Client: The target is T-cadherin, with this sequence: SILATPILIPENQRPPFPRSVGKVIRSEGTEGAKFRLSGKGVDQDPKGIFRINEISGDVSVTRPLDREAIANYELEVEVTDLSGKIIDGPVRLDISVID

The starting minibinder has this sequence: DEEEEYLRNYNYRKLDRLLDLVLYGESRAEIREFLRSQDDREIRLFFEQILIQIRLYLRFGISPRRIRRFFRRVFRQFLRLRRRRQ

Predicted complex (target, then binder):
Amino acid sequence: SILATPILIPENQRPPFPRSVGKVIRSEGTEGAKFRLSGKGVDQDPKGIFRINEISGDVSVTRPLDREAIANYELEVEVTDLSGKIIDGPVRLDISVID
Amino acid sequence: DEEEEYLRNYNYRKLDRLLDLVLYGESRAEIREFLRSQDDREIRLFFEQILIQIRLYLRFGISPRRIRRFFRRVFRQFLRLRRRRQ
Repeated sequence: SILATPILIPENQRPPFPRSVGKVIRSEGTEGAKFRLSGKGVDQDPKGIFRINEISGDVSVTRPLDREAIANYELEVEVTDLSGKIIDGPVRLDISVID
Repeated sequence: DEEEEYLRNYNYRKLDRLLDLVLYGESRAEIREFLRSQDDREIRLFFEQILIQIRLYLRFGISPRRIRRFFRRVFRQFLRLRRRRQ
């Protein structure tokens, strides 16, 4: 199973970017498996704001955030095998921008 | 009254202990022993995950009070979802 607790991020964080903001854990581990992150803020506009390390599950933000523009990101995390077959998830990963 | 119910729950007391250890404690050994003593694997994994996040939030400058309120809310939802599966 995938454990993706909600993440808080202060707006207007300073460099350097990308910055780690949280981590997703899979109880079975990730040997032979990859994390995948999707949603508005990742692969839907605005794209590229958040990324996940496909091996470690580290979630990072790529630029400063503006709470007035978007206060909440509702993302999904999945796990695939090396061939791309989904083997776990999706689970919600909620990220809230705080001032 | 929400905090009273939260504090009376046995599992919620475990969360408060972890939060006290991380936010105000000085010993990594105590945190490791606390985590090792959790006999419920799902609870232990949850605690391991939030330990990582608590440390990040402290580095972000988020106040201990806000961290505690946030993780109490997150844990409540986690426990509610567990009960529904049983």

Consultant: Every structure and outcome here reflects a computed picture of the interface, and none is a laboratory measurement.

Client: The first variant changes the binder's helix 3 with Arg41Trp, Ile50Leu, Gln53Arg and Tyr57Arg. How does it fare?

Consultant: It is a much poorer predicted binder, so the starting design remains the parent. In the parent, Gln53 hydrogen-bonds to target Thr5 and the Pro6 backbone, while Tyr57 lies against target Leu8 and bonds to its backbone. Arg41 bonds to the target's Ser27 backbone, and Ile50 only grazes its Thr5. The variant cannot be placed reliably. Long, charged arginines may fit badly against that stretch of backbone, but no single mutation can be blamed.

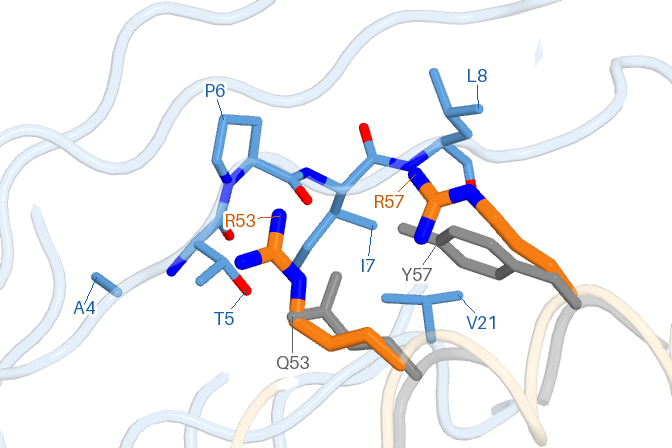
Gln53Arg and Tyr57Arg are overlaid on the parent's pose near target Thr5, Pro6 and Leu8, with old side chains gray, new ones orange and target residues blue. Dashes in these pictures mark polar contacts in a single prediction; the description keeps to bonds found in a majority of the models.

Client: What about Ile52Glu, in the same helix?

Consultant: It is predicted to be neutral and is not kept. Ile52 rests against target Lys23, whereas the glutamate finds no lasting partner. Opposite charges nearby do not guarantee a salt bridge, and the original contact appears dispensable.

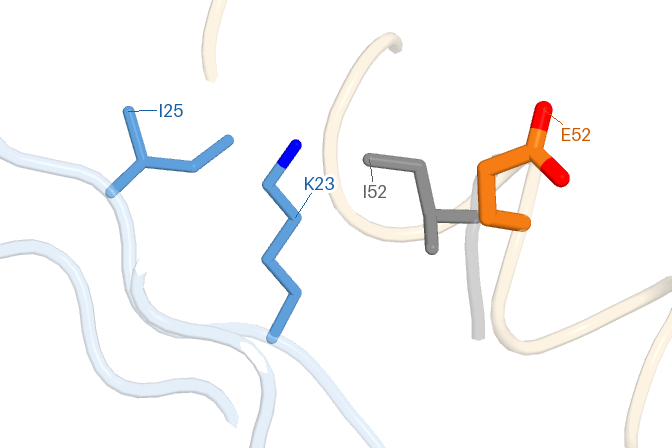
Ile52Glu is shown with target Lys23 and Ile25.

Client: What does Leu56Ile do, a turn further along?

Consultant: It is predicted to boost binding, and this variant becomes the parent. Leucine contacts target Val21, while isoleucine reaches both Val21 and Gly22. The side chain stays hydrophobic but branches closer to its backbone, which may fit better against a strand where glycine leaves room.

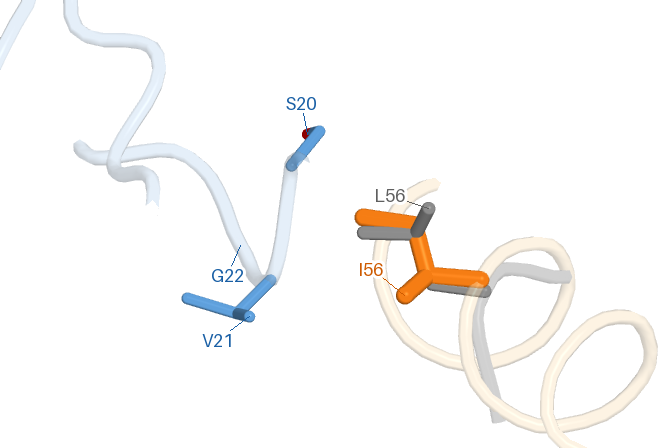
Leu56Ile is shown beside target Ser20, Val21 and Gly22.

Client: And Gln49Leu, also in helix 3?

Consultant: This is a better predicted binder, so Leu49 joins Ile56 in the parent. Glutamine hydrogen-bonds to target Thr5 and the backbones of Leu3 and Lys23, and sits against Leu3, Thr5 and Ile25. Leucine gives up those bonds and nestles among target Leu3, Thr5 and Lys23. Binder Leu45 also gains contact with target Ile25, and binder Gln53 bonds to the target's Val21 backbone. This patch probably suits a nonpolar side chain, since a buried amide's hydrogen bonds may only just repay the cost of shedding water.

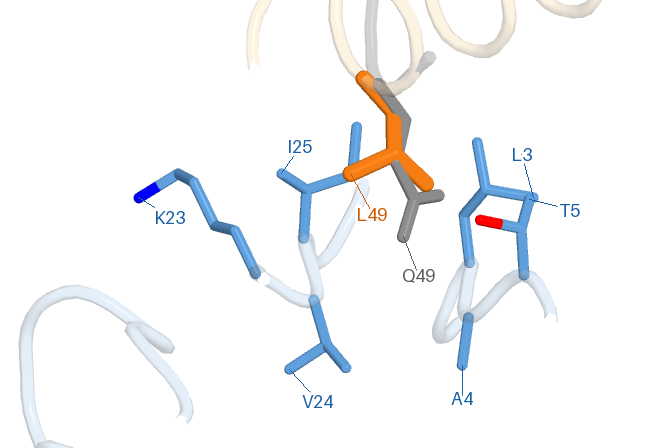
Gln49Leu is shown among target Leu3, Thr5, Lys23 and Ile25.

Client: How about Arg41Pro, Leu51Trp and Phe60Asn in helix 3, with Phe70His in helix 4?

Consultant: Together they are predicted to be beneficial, and all four pass into the parent. Phe60 lies against target Pro10, Gln13 and Val21. Asn60 instead contacts target Gln13 and Arg19, hydrogen-bonding to Arg19, to the Ser20 backbone and, through its own backbone, to Gln13. His70 keeps phenylalanine's contacts with target Pro6 and Leu8 and adds a bond to the Pro6 backbone. Pro41 loses the bond to target Ser27, and position 51 has no persistent contact either way.

Elsewhere, binder Leu45 reaches target Leu3, while binder Gln53 and Tyr57 gain bonds to the target backbone at Lys23 and Pro6, respectively. The new polar contacts plausibly explain the gain, but the credit belongs to the set.

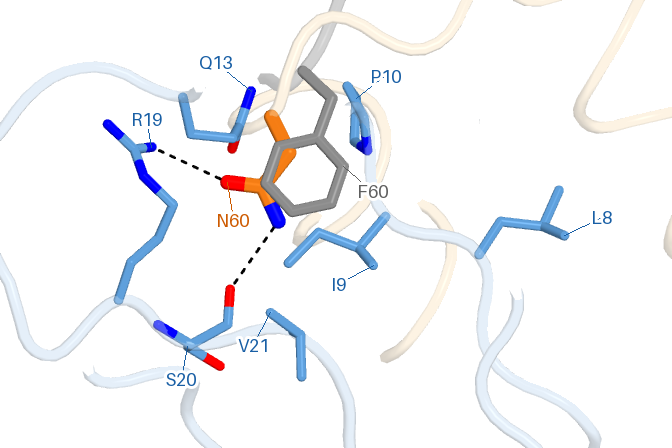
Phe60Asn is shown with target Pro10, Gln13, Arg19, Ser20 and Val21.

Client: What happens with Tyr10Arg, in helix 1?

Consultant: Predicted binding is essentially unchanged, and Tyr10 stays. Neither side chain engages the target steadily. Binder Asn60 loses its packing against target Gln13, apparently at little cost.

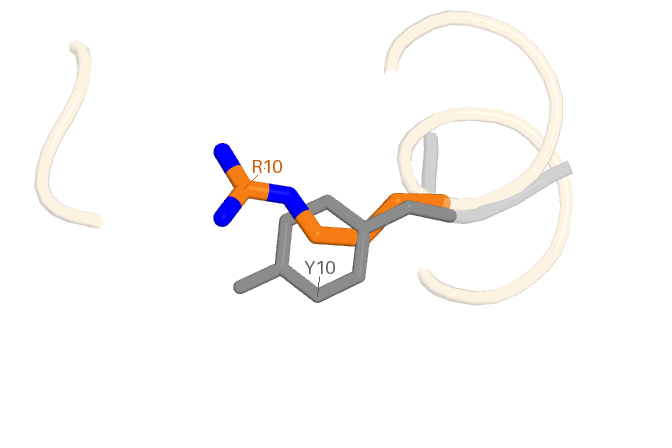
Tyr10Arg is shown with no target residue near enough to draw.

Client: And Phe46Tyr, back in helix 3?

Consultant: It is predicted to be neutral, so the parent keeps Phe46. Either ring covers target Leu3 and Thr5, and binder Leu49 picks up contacts with target Ala4 and Thr5. The shared aromatic ring seems to do the work, with the hydroxyl adding little.

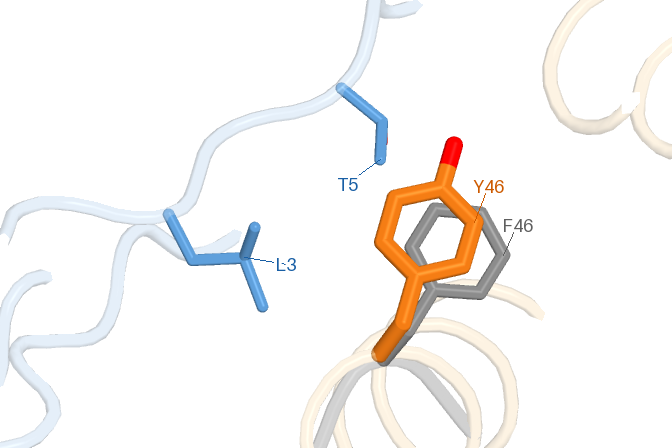
Phe46Tyr is shown beside target Leu3 and Thr5.

Client: How does Val74Thr in helix 4 compare?

Consultant: It is neither a better nor a poorer predicted binder, and is not adopted. Valine sits against Thr5 and Pro6 in a target loop, while the similarly shaped but more polar threonine merely brushes Pro6. That suggests this packing contributes little.

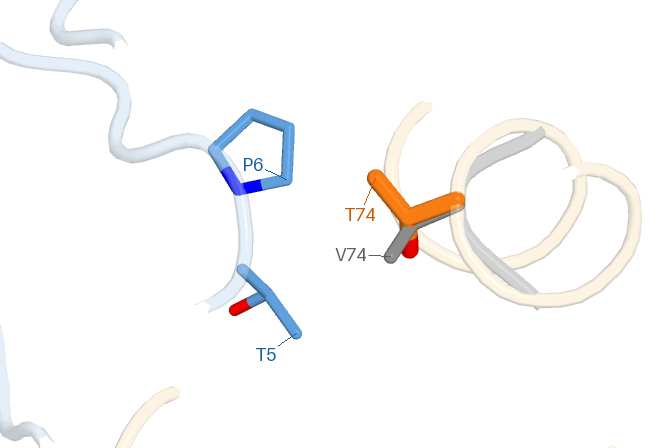
Val74Thr is shown next to target Thr5 and Pro6.

Client: What of Leu45Ala, Ile52Met and Asn60His in helix 3, plus Ile62Thr in the following loop?

Consultant: They are predicted to diminish binding greatly, and the parent stands. There is no dependable pose from which to read new contacts. In the parent, Leu45 covers target Leu3, Ile25 and Ser27, Ile52 meets target Lys23, and Ile62 covers target Leu8, Pro10 and Ile98. Small alanine and polar threonine could weaken both hydrophobic patches, and histidine may not reproduce Asn60's hydrogen bonds, but these effects cannot be separated.

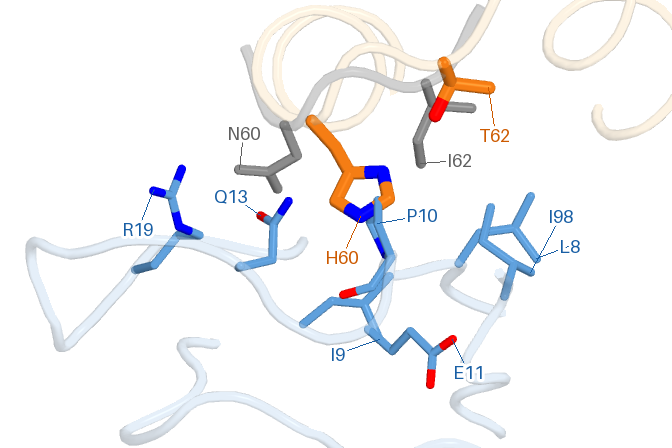
Asn60His and Ile62Thr are overlaid on the parent's pose near target Leu8, Pro10, Gln13, Arg19 and Ile98.

Client: What does Arg66Ile do in helix 4?

Consultant: It is predicted to be neutral and is left behind. Arginine's long side chain lies along target Leu8 and Ile98, which isoleucine only skims. Greater hydrophobicity may bring nothing when the side chain falls short of the surface.

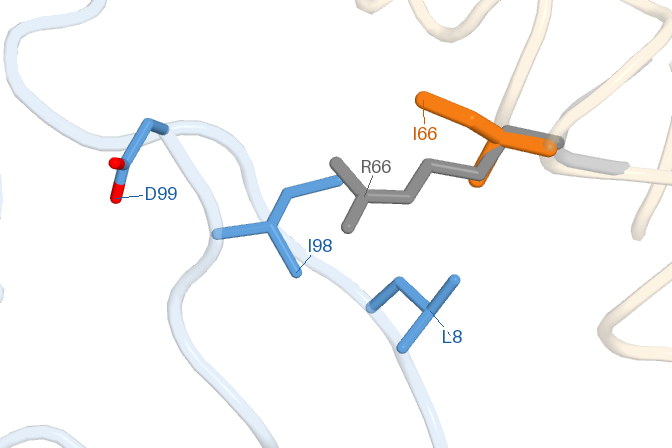
Arg66Ile is shown with target Leu8, Ile98 and Asp99.

Client: And Arg66Val at the same position?

Consultant: This is a comparable predicted binder, and Arg66 remains. Valine also makes only glancing contact with target Leu8 and Ile98. Taken together, the two replacements suggest that neither arginine's charge nor its reach is essential.

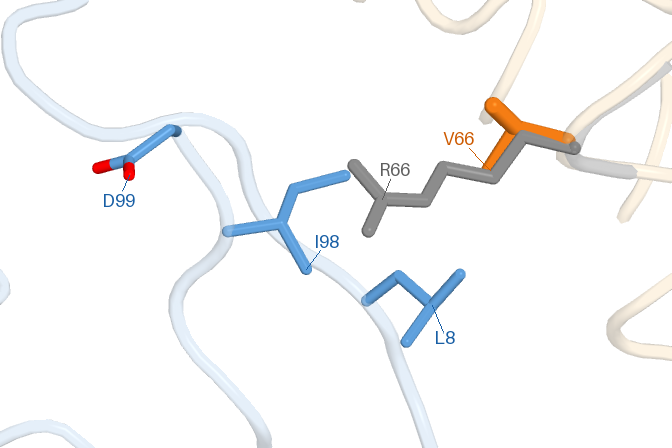
Arg66Val is shown with target Leu8, Ile98 and Asp99.

Client: How about Ile62Val in the loop?

Consultant: It leaves predicted binding about level, so Ile62 stays. Valine, one carbon smaller, holds on to target Pro10 and Ile98 but lets go of Leu8, and binder Asn60 stops packing against target Gln13. A slightly smaller hydrophobic residue seems sufficient on these strands.

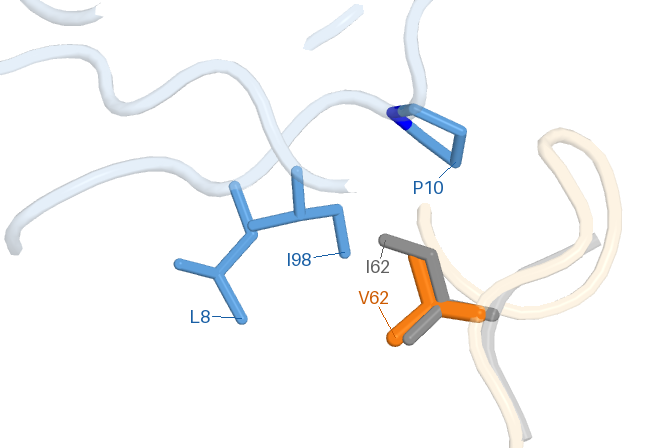
Ile62Val is shown near target Leu8, Pro10 and Ile98.

Client: Suppose Ile62Val comes with Leu45Ile and Phe46Asp in helix 3 and Phe78Leu in helix 4?

Consultant: That combination is predicted to be deleterious and is dropped. Ile45 only brushes target Leu3 and Ile25, and Asp46 trades the ring's packing on target Leu3 and Thr5 for a faint touch of Leu3. Position 78 moves from grazing target Leu3 to resting on Thr5. Val62 behaves as it does alone, which points toward the other mutations. A carboxylate beside a hydrophobic patch is a reasonable suspect, though it is not tested separately.

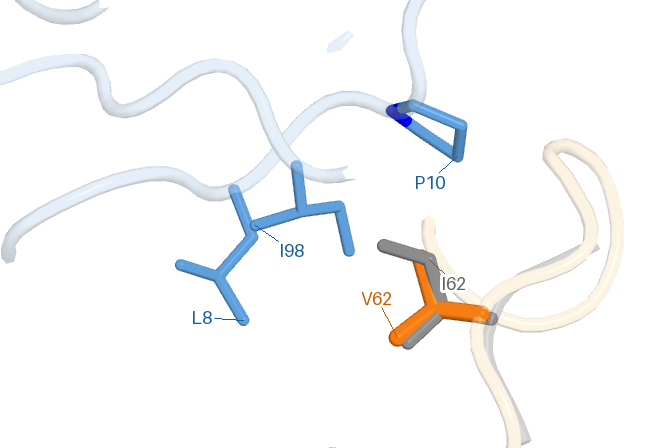
The Ile62Val mutation of this variant is shown with target Leu8, Pro10 and Ile98.

Client: What about Leu45Phe by itself?

Consultant: It is predicted to be neutral, and Leu45 is retained. The ring keeps leucine's contacts with target Leu3, Ile25 and Ser27 and adds Arg26, while binder Leu49 gains target Thr5. These target loops seem to have room for a larger hydrophobic residue without rewarding it.

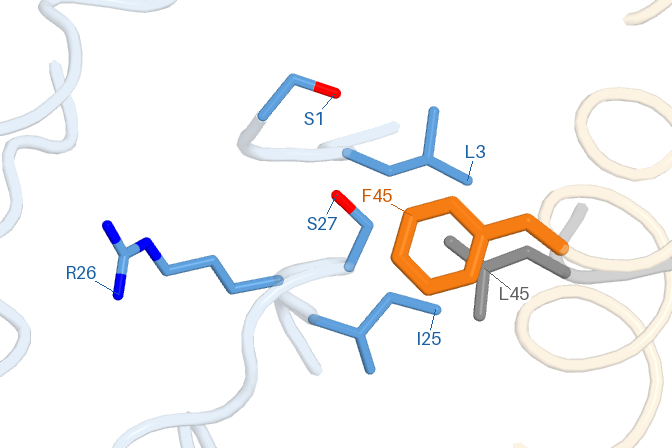
Leu45Phe is shown among target Leu3, Ile25, Arg26 and Ser27.

Client: And Phe71Gln in helix 4?

Consultant: Predicted binding hardly moves, and the parent is unchanged. Phenylalanine just reaches target Thr5, and glutamine makes no sustained contact, so the position looks peripheral. Binder Asn60 again loses its packing against target Gln13.

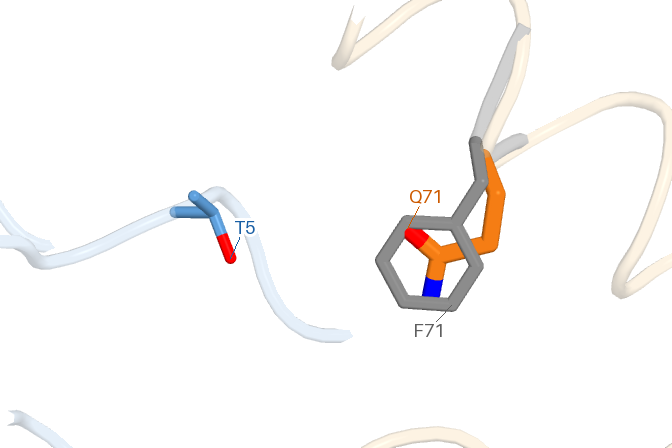
Phe71Gln is shown near target Thr5.

Client: How do Leu49Ala, Gln53Arg, Ile62Val and Phe78Met fare together?

Consultant: They make a far poorer predicted binder, and none is kept. The variant has no trustworthy placement on the target. In the parent, Leu49 fits among target Leu3, Lys23 and Ile25, and Gln53 bonds to the target's Lys23 backbone. Alanine may leave a hollow, and arginine may crowd that backbone. Both are likelier causes than Val62, tolerated alone, or the change at marginal position 78, but that is an inference.

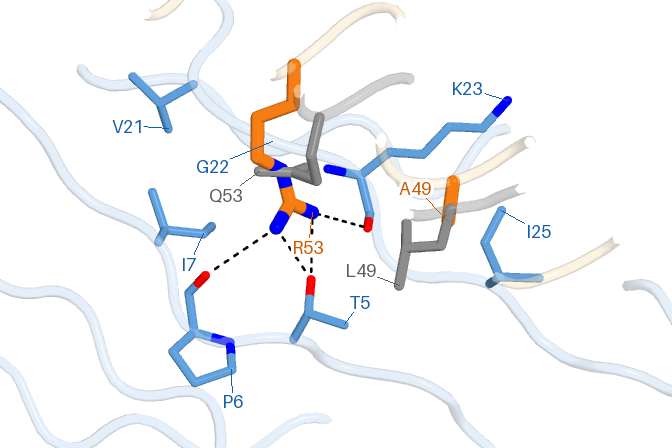
Gln53Arg and Leu49Ala are overlaid on the parent's pose near target Thr5, Pro6, Lys23 and Ile25.

Client: What about Arg59His in helix 3, with Ile62Ala, Arg66Lys and Phe78Asn?

Consultant: This set is predicted to diminish binding sharply, so the parent stays. Ala62 no longer holds target Leu8, Pro10 or Ile98, and Lys66 only skims target Ile98. Positions 59 and 78 lose their light touches on target Arg19 and Leu3. Binder Tyr57 also stops packing against target Leu8, and binder Asn60 loses both its bond and its packing with target Gln13. Stripping hydrophobic bulk from position 62 may loosen this whole end of the interface, although the accompanying mutations could contribute.

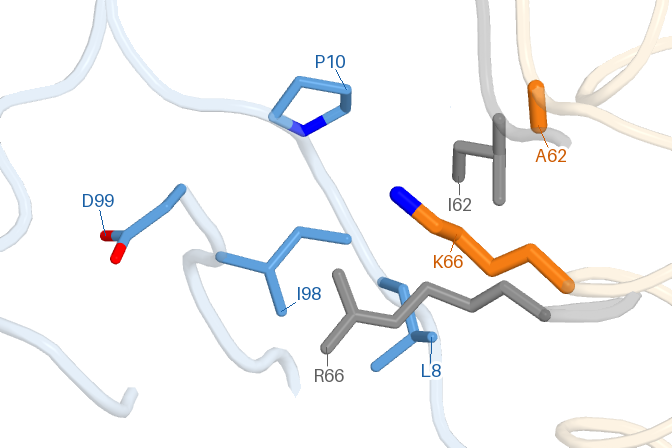
Ile62Ala and Arg66Lys are shown with target Leu8, Pro10, Ile98 and Asp99.

Client: And Gln53Asp, Ile56Val, Tyr57Leu and Phe78Met?

Consultant: They are predicted to be strongly deleterious and are not carried forward. The binder shifts on the target. Position 53 leaves the target's Lys23 backbone to contact Ile7 and Leu8, bonding to the Leu8 backbone. Position 56 moves from target Val21 and Gly22 to Pro10. Leu57 touches target Leu8 and Pro10 but lacks tyrosine's hydrogen bonds, and Met78 settles on target Leu3 and Thr5.

Meanwhile, binder Phe46 loses target Leu3 and Thr5, and binder Arg59 comes close to the like-charged target Arg19. The parent's side chains at 53 and 57 may help hold the helix in register, and the new contacts do not appear to compensate.

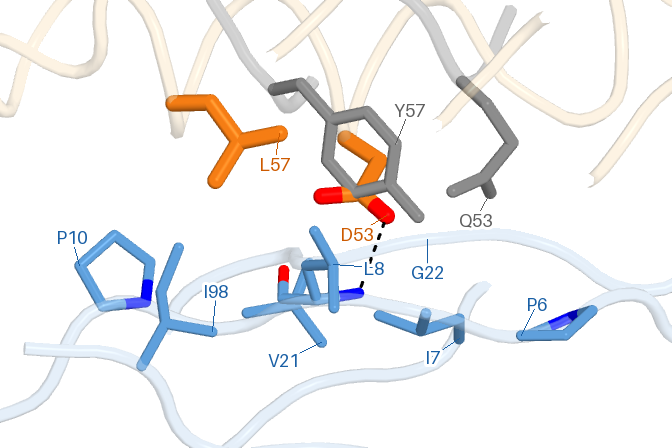
Tyr57Leu and Gln53Asp are shown with target Pro6, Ile7, Leu8, Pro10 and Val21.

Client: Which design comes out best overall?

Consultant: The parent carrying Arg41Pro, Gln49Leu, Leu51Trp, Leu56Ile, Phe60Asn and Phe70His. It is a far better predicted binder than the start, and its interface is modelled with confidence.

Its sequence is: DEEEEYLRNYNYRKLDRLLDLVLYGESRAEIREFLRSQDDPEIRLFFELIWIQIRIYLRNGISPRRIRRHFRRVFRQFLRLRRRRQ

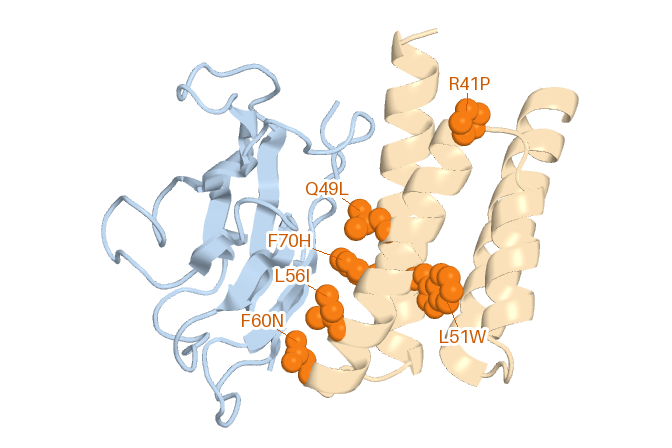
The whole final complex is shown with the target pale blue, the binder pale orange and side chains that differ from the start as orange spheres.

Client: So what does this target want from a binder?

Consultant: The predictions favor an interface carried by helix 3 and the following loop, with support from helix 4. Nonpolar side chains suit the target patch around Leu3 and Ile25: leucine at binder position 49, leucine or phenylalanine at 45, and an aromatic ring at 46. Isoleucine is favored at 56, over target Val21 and Gly22, and isoleucine or valine at 62, against target Pro10 and Ile98. Only Leu49 and Ile56 show a predicted benefit as single mutations.

The favored design also reaches the target's backbone with uncharged hydrogen-bonding groups, through binder Gln53, Tyr57, Asn60 and His70, though the evidence for these comes from combined mutations. Binder positions 10, 52, 66, 71 and 74 tolerate the single changes tried.

The predictions argue against combinations that put charge at 46, 53 or 57, shrink 45, 49 or 62 to alanine, or make 62 polar. They favor keeping the hydrophobic patches at both ends covered and the hydrogen bonds to the target's backbone between them intact.